Designing a minibinder against an Actinomycetes zinc-ribbon 15 domain-containing protein

Target sequence: MIIIWGFKRYVERLAIVTLVCAGCQNPAAHGLCRLVTKFTLFFVPLFPVRTQHLLECTFCGATSRVPKDQLAGFLAQAQPPAAPQSPPTPPVPGGLPQL

Starting binder: NNHHLNHSEQEELRMARQMRRAIRLRIRLARRLARIFRLSSRARRALRRFFRRARRFLRIVNRAPGDNDAIFAATERMGQAFQNYMVEIMN

Folding the sequences together gives this model.
């Protein structure tokens, strides 16, 4: 009898973040990954039932869970903001208010 | 900064709508199969069990759309009940 229901896991790389690895203590690139588990029926994924985020060290392969409330911080580290390039500002009367 | 809770709640509500839509379609399929096939007593019992598990799943999604463990467990029970129904139809 073929089992017609199950779960399928999907992995999506969101970003790369360089940190000192807690497992191997090397400064290394870490893949920030989203793991989505979807319920399947007749081998067709219908909806996600679990979403997790992990950092995986590219040097040693160690993984650690990322709490949801820390996710935005790691995404910001992956592309640290460059200093804002001031556009070459044409003189713009009345368009100067800085927020 | 309570605005973060609102965005998280919106995401949960979107996922809950997707879950409900998908399961309602499967409830309709199960009913259609019951009209097409003359169900045995076993198949009718299996169908009632599937409806109970599907209704329980929908209640959990409505009451606690962020309770991933409860949703996961309810999904497993509903999946097994649907499997049992499909097996009984084929007998």
């Amino acid at each position: 009898m073929i089992i017609i229901w199950g779960f399928k896991r999907y992995v999506e790389r969101l970003a790369i973040v360089t940190l000192v690895c807690a497992g191997c203590q090397n400064p290394a690139a870490h893949g920030l990954c989203r793991l989505v588990t979807k319920f399947t029926l007749f081998f067709v994924p219908l909806f996600p039932v679990r979403t997790q985020h992990l950092l995986e060290c590219t040097f040693c392969g160690a993984t650690s869970r990322v709490p949801k409330d820390q996710l935005a911080g790691f995404l910001a580290q992956a592309q640290p903001p460059a200093a804002p390039q001031s556009p070459p500002t044409p003189p713009v009367p009345g368009g100067l208010p800085q927020l | 900064n309570n605005h973060h809770l609102n965005h998280s709640e919106q995401e949960e509500l979107r996922m809950a709508r997707q879950m409900r839509r998908a399961i309602r379609l499967r409830i309709r399929l199960a009913r259609r199969l019951a009209r097409i096939f003359r169900l045995s007593s076993r198949a009718r019992r299996a169908l009632r069990r599937f409806f109970r598990r599907a209704r329980r799943f929908l209640r959990i999604v409505n009451r606690a759309p962020g309770d991933n463990d409860a949703i996961f467990a309810a999904t497993e029970r509903m999946g097994q009940a649907f499997q049992n129904y499909m097996v009984e139809i084929m007998n």

All structures and outcomes here are computed, with each effect judged by comparing predicted interfaces and none measured.

1. Q83V replaces a glutamine in the binder's third helix that hydrogen-bonds to the backbone of target Ile2 and Ile4 and rests against Ile4 and Trp5. The candidate is predicted to fall far below the starting design, our baseline. It has no reliable pose, probably because valine's side chain cannot make those hydrogen bonds.

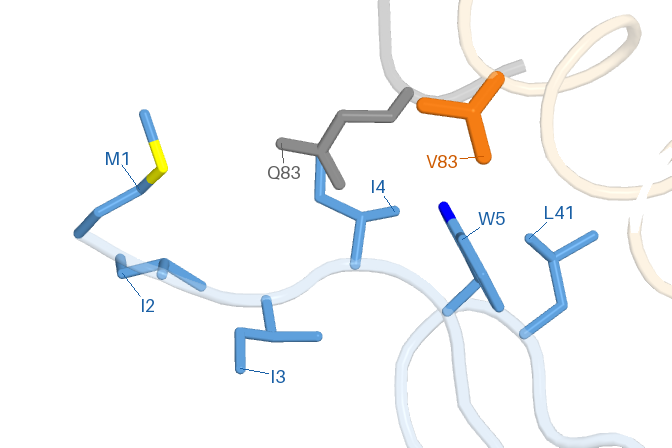
Q83V near target Ile2, Ile4 and Trp5, with the old side chain gray, the new one orange and target residues blue. Only one of the repeated predictions is pictured each time, with dashes for its possible hydrogen bonds; the description keeps to bonds found in a majority of the models.

2. Q83Y puts tyrosine in place of the same backbone-bonding glutamine. Carrying it, the binder is expected to attach much less firmly. Its placement is uncertain; a hydroxyl on a rigid ring is presumably a poor substitute for the amide.

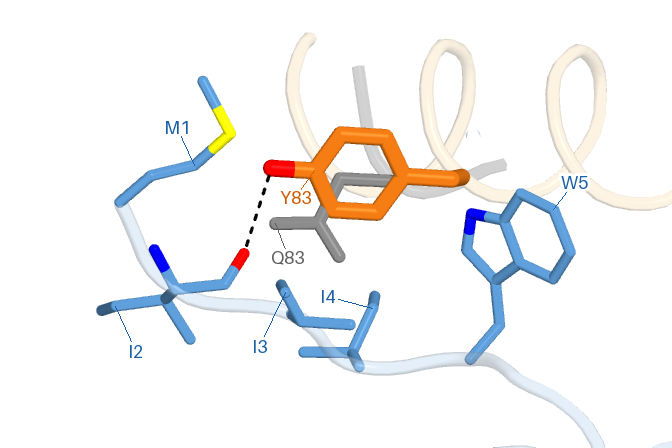
Q83Y beside target residues Met1 through Trp5.

3. Q83F offers a plain aromatic ring where Gln83 meets target Ile2, Ile4 and Trp5. The takeaway is that predicted binding deteriorates sharply. Again no dependable pose emerges, suggesting that hydrophobic surface cannot compensate for glutamine's hydrogen bonds.

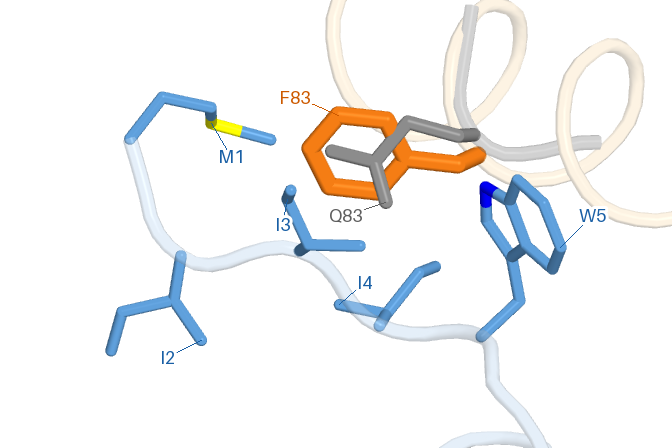
Q83F laid onto the baseline pose, beside target Ile2, Ile4 and Trp5.

4. M15Y replaces a first-helix methionine lying against target Pro48. In the prediction it roughly matches the baseline and is not kept. Tyrosine still touches Pro48, while binder Glu12 gains a salt bridge to target Lys68 and binder Ile71 meets target Val49. Either side chain seems able to cover the proline, and the added contacts bring no clear benefit.

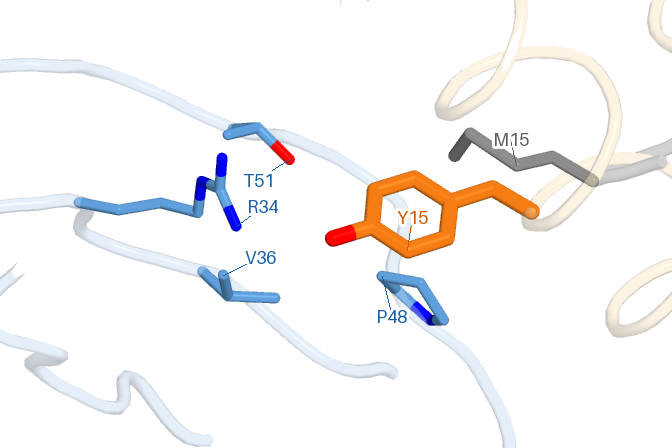
M15Y with target Arg34, Val36, Pro48 and Thr51.

5. F57W enlarges a second-helix phenylalanine that touches target Phe47. With tryptophan, the binder is predicted to hold less firmly. The complex is too uncertain to read contacts from, but the larger ring may be hard to accommodate.

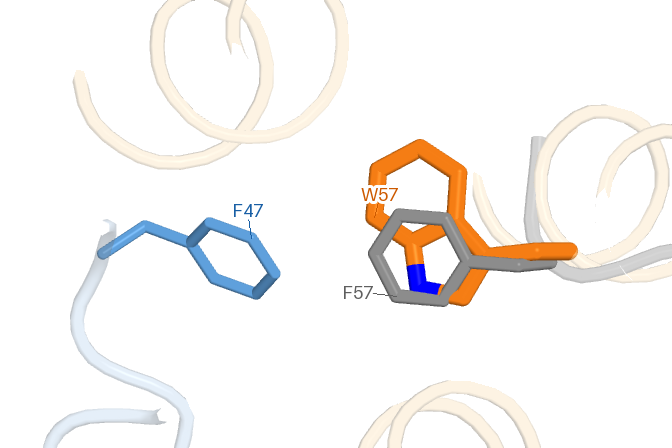
F57W superimposed on the baseline pose, next to target Phe47.

6. F72V shortens a third-helix residue that sits against target Phe7, Val49 and Arg50. Modelled binding deteriorates greatly. No trustworthy pose remains, and the likely explanation is that short, branched valine cannot span this patch.

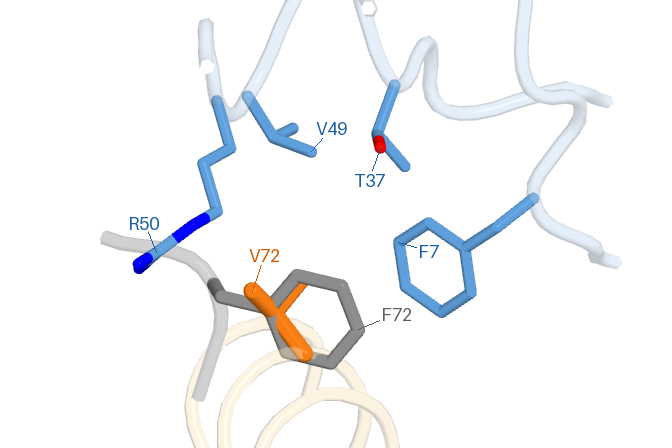
F72V among target Phe7, Thr37, Val49 and Arg50.

7. F72D puts an acid where the same ring meets target Phe7, Val49 and Arg50. This candidate is computed to underperform the baseline badly. Its position on the target is unresolved. Despite the nearby arginine, aspartate is probably too short and too costly to strip of water beside nonpolar side chains.

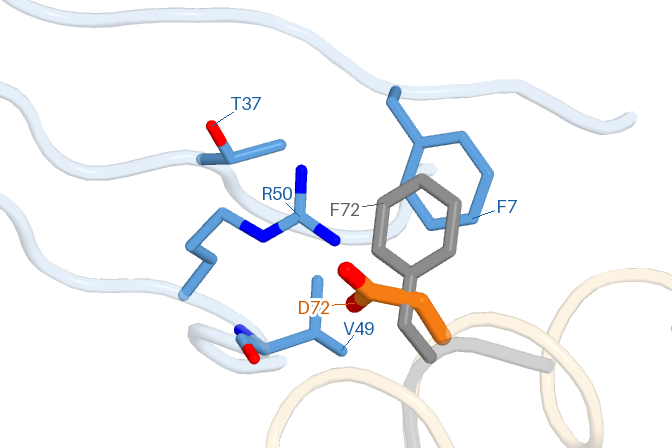
F72D placed on the baseline pose, with target Phe7, Val49 and Arg50.

8. R26K exchanges a first-helix arginine, lying along target Leu41 and Leu46, for lysine. The binder is expected to attach less firmly. There is no reliable pose to explain why, though lysine may cover the leucines less well while still bringing a charge near them.

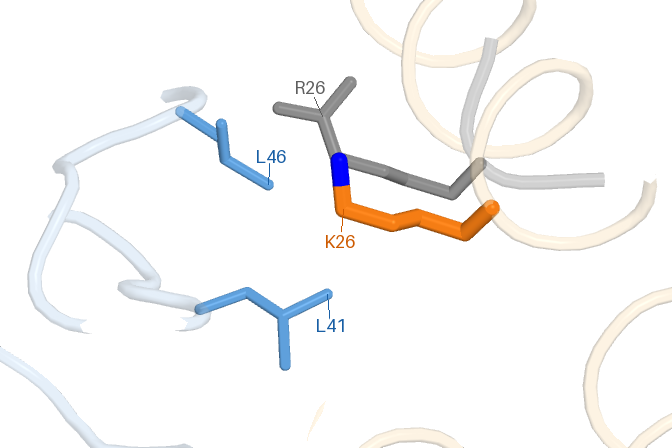
R26K beside target Leu41 and Leu46.

9. G79W adds a bulky side chain to a third-helix glycine that just grazes target Trp5 and Phe39. Here predicted binding deteriorates severely. The binder finds no convincing placement, which suggests that the helix passes too close to the target to admit an indole.

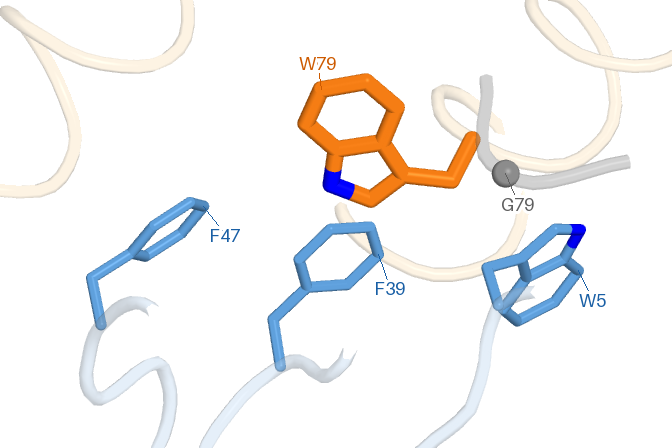
G79W with target Trp5, Phe39 and Phe47.

10. F82W enlarges the third-helix ring nestled against target Ile4, Leu41 and Phe42. The prediction puts it below the baseline. Its contacts cannot be assigned with confidence; this hydrophobic cluster may simply fit phenylalanine better than the broader tryptophan.

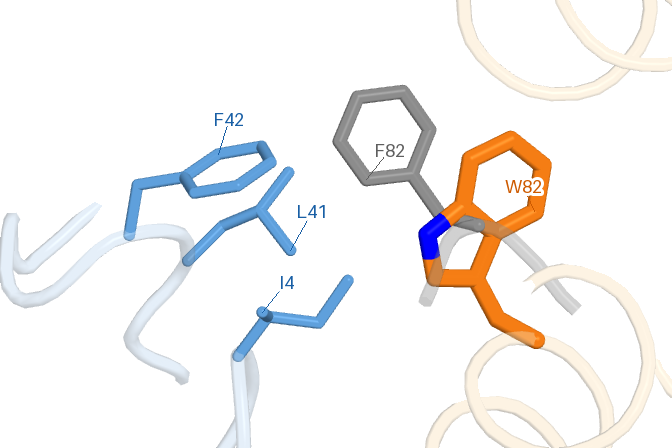
F82W among target Ile4, Leu41 and Phe42.

11. A22G removes a first-helix methyl group that presses on target Phe47. Carrying it, the binder is predicted to attach more firmly, and this becomes the baseline. Gly22 only brushes Phe47. Binder Glu11 and Glu12 gain salt bridges to target Arg34 and Lys68, and binder Met15 reaches target Val49. Meanwhile binder Ile23 and Thr75 lose contact with target Phe47, and binder Arg26 with target Leu41. Glycine usually costs helix stability, but the extra room may let this helix settle differently against the target.

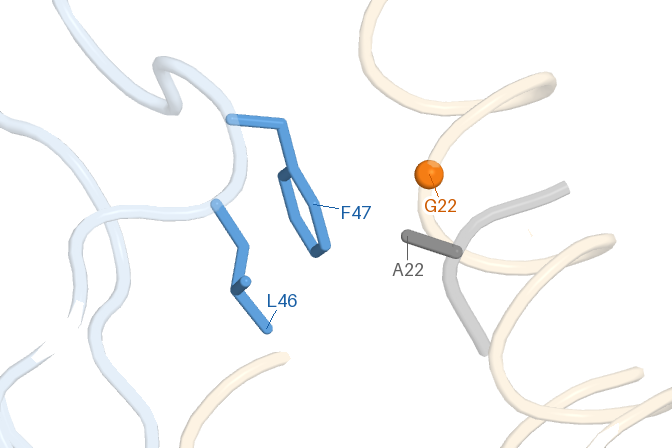
A22G next to target Leu46 and Phe47.

12. E12W replaces the first-helix glutamate now paired with target Lys68. The upshot is that computed binding deteriorates steeply. No pose is well supported. Tryptophan cannot keep the salt bridge, and its bulk may also be awkward at this polar site.

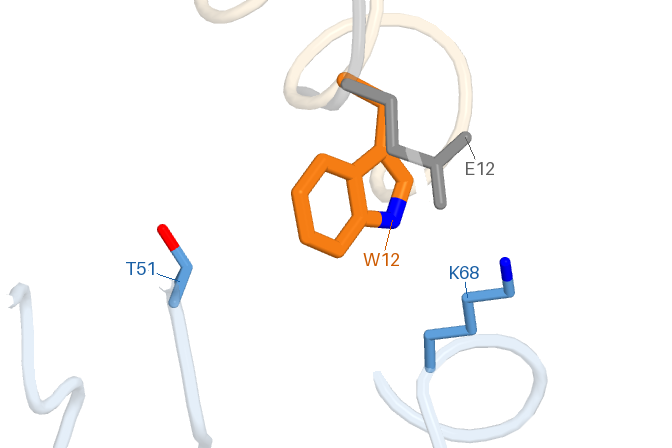
E12W near target Thr51 and Lys68.

13. N68Q adds one methylene to a third-helix asparagine resting on target Arg50. The candidate is predicted to outperform the baseline and takes its place, retaining A22G. Gln68 keeps the Arg50 contact and hydrogen-bonds to the backbone of target Thr51, while the starting design's salt bridge from binder Asp69 to Arg50 returns. The extra length probably brings the amide within reach of the backbone.

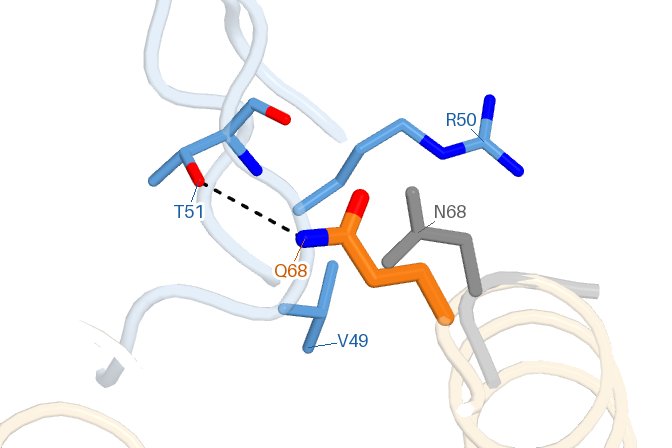
N68Q with target Val49, Arg50 and Thr51.

14. M19F replaces a first-helix methionine that contacts target Phe47 and Val49. With this replacement, the binder is expected to hold far less firmly. The pose becomes uncertain, perhaps because a rigid ring cannot follow the contours that flexible methionine fits.

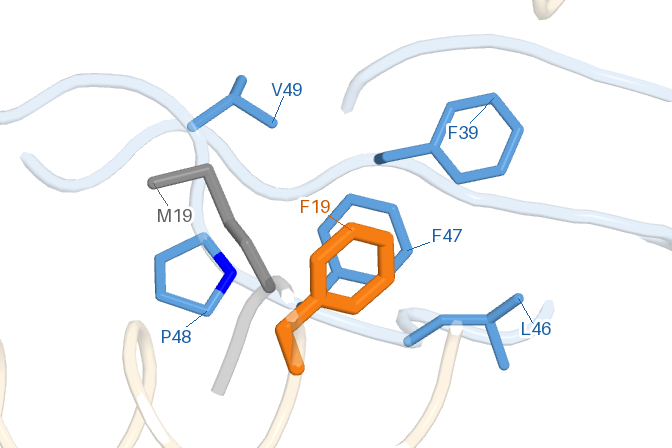
M19F laid onto the baseline pose, near target Phe39, Phe47 and Val49.

15. R26V puts a small hydrophobe in place of the arginine, which at this stage leans on target Leu46. The takeaway is that predicted binding improves, so R26V joins A22G and N68Q in the baseline. Val26 sits against target Leu41. Binder Thr75 and Phe82 regain contact with target Phe47 and Ile4, respectively, and binder Gly79 makes a backbone hydrogen bond to target Trp5. In exchange, binder Gln80 loses its hydrogen bond and packing with Trp5, and binder Met19 leaves target Val49. A compact, uncharged side chain plausibly suits the leucines better than arginine or lysine.

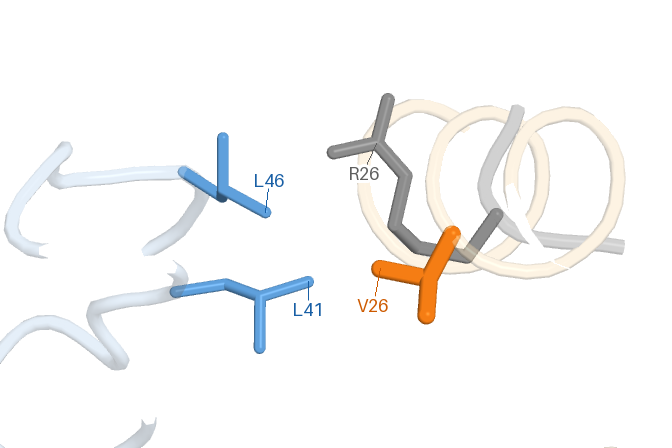
R26V beside target Leu41 and Leu46.

16. F57L trims the second-helix residue touching target Phe47. It is modelled as about level with the baseline, which stands. Leucine scarcely reaches Phe47, but binder Ile23 and Met78 now contact that ring. Binder Gln80 returns to target Trp5, and binder Glu11 loses its bridge to target Arg34. Neighbours seem able to compensate for a smaller residue here more easily than they make room for tryptophan.

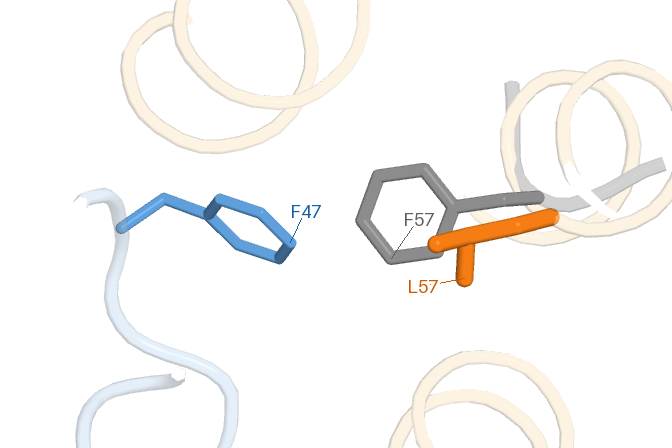
F57L next to target Phe47.

17. F72M substitutes a flexible chain for the ring against target Phe7, Val49 and Arg50. The binder is predicted to attach about as firmly, and Phe72 stays. Methionine reaches the same partners, although binder Thr75 loses target Phe47. Taken with valine and aspartate, this suggests that nonpolar reach matters more here than aromaticity.

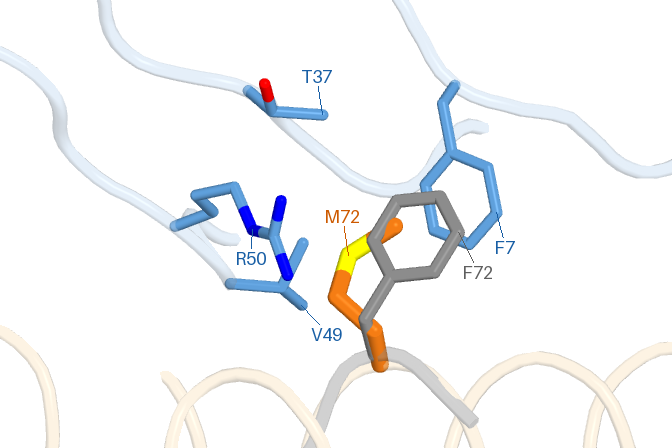
F72M among target Phe7, Thr37, Val49 and Arg50.

18. D69G removes the third-helix carboxylate paired with target Arg50. Computed binding holds steady, and the replacement is not carried forward. Glycine makes no persistent target contact, so the salt bridge apparently contributes little, as is common for ion pairs competing with water.

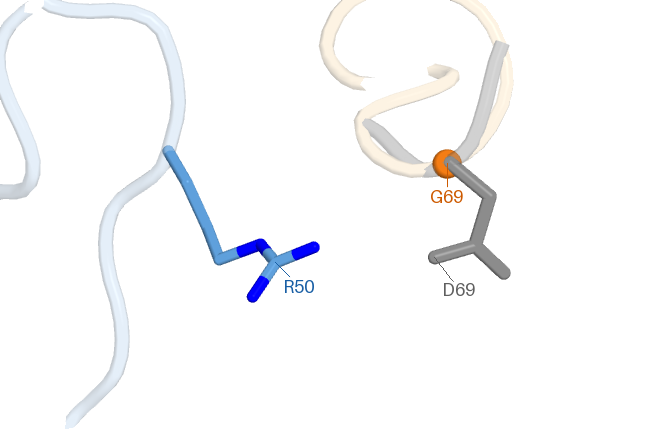
D69G near target Arg50.

19. G79L adds a side chain to the glycine whose backbone now hydrogen-bonds to target Trp5. The prediction places it far below the baseline. Leucine lies against target Trp5 and Phe39, but the hydrogen bond is gone. Binder Phe72, Thr75 and Glu76 all lose target Phe7, while Phe72 and Glu76 pick up Phe39 and binder Gln83 gains packing with target Ile4. As with tryptophan, the bulk probably displaces the helix, and the new contacts do not make up for it.

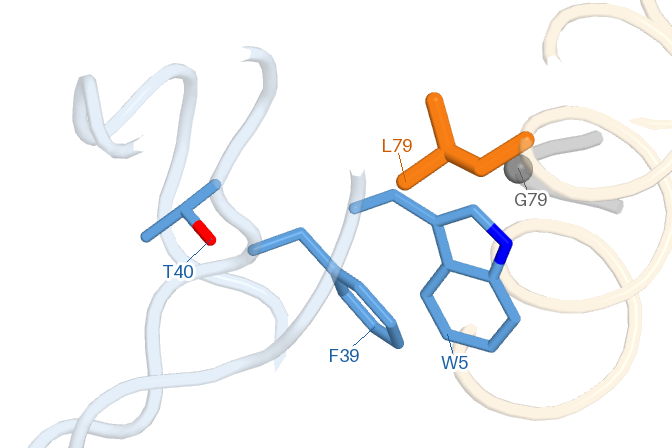
G79L with target Trp5, Phe39 and Thr40.

The best design carries A22G, R26V and N68Q. Its interface is confidently modelled, and it is predicted to bind far better than the start.

Final binder: NNHHLNHSEQEELRMARQMRRGIRLVIRLARRLARIFRLSSRARRALRRFFRRARRFLRIVNRAPGDQDAIFAATERMGQAFQNYMVEIMN

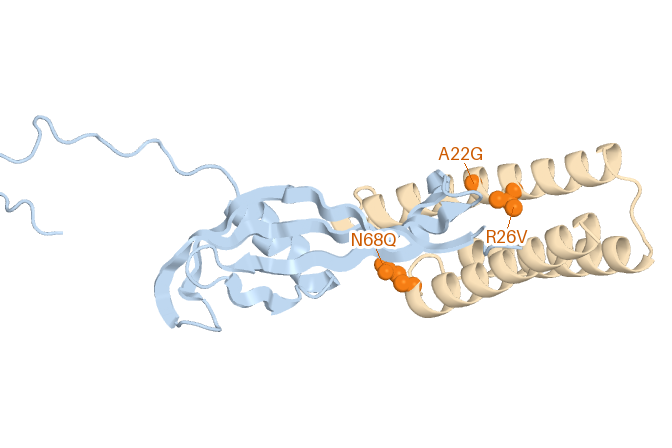
The final complex, with the target pale blue, the binder pale orange and the replacements A22G, R26V and N68Q as orange spheres.

The predictions favor a third helix that lies close against the target's hydrophobic strands and N-terminal segment. On the binder, that means glycine at 79, a long nonpolar side chain such as phenylalanine or methionine at 72, and phenylalanine at 82. Glutamines at 68 and 83 flank this patch and hydrogen-bond to the target backbone, at Thr51 and at Ile2 and Ile4.

On the binder's first helix, they favor flexible Met19 and tiny Gly22 beside target Phe47, compact Val26 against target Leu41, and Glu12 opposite target Lys68. There is more latitude at binder positions 15, 57 and 69, which tolerate tyrosine, leucine and glycine, respectively. The predictions argue against bulky rings at 12 and 19, tryptophan at 57 or 82, positive charge at 26, short or acidic residues at 72, added bulk at 79 and loss of the amide at 83.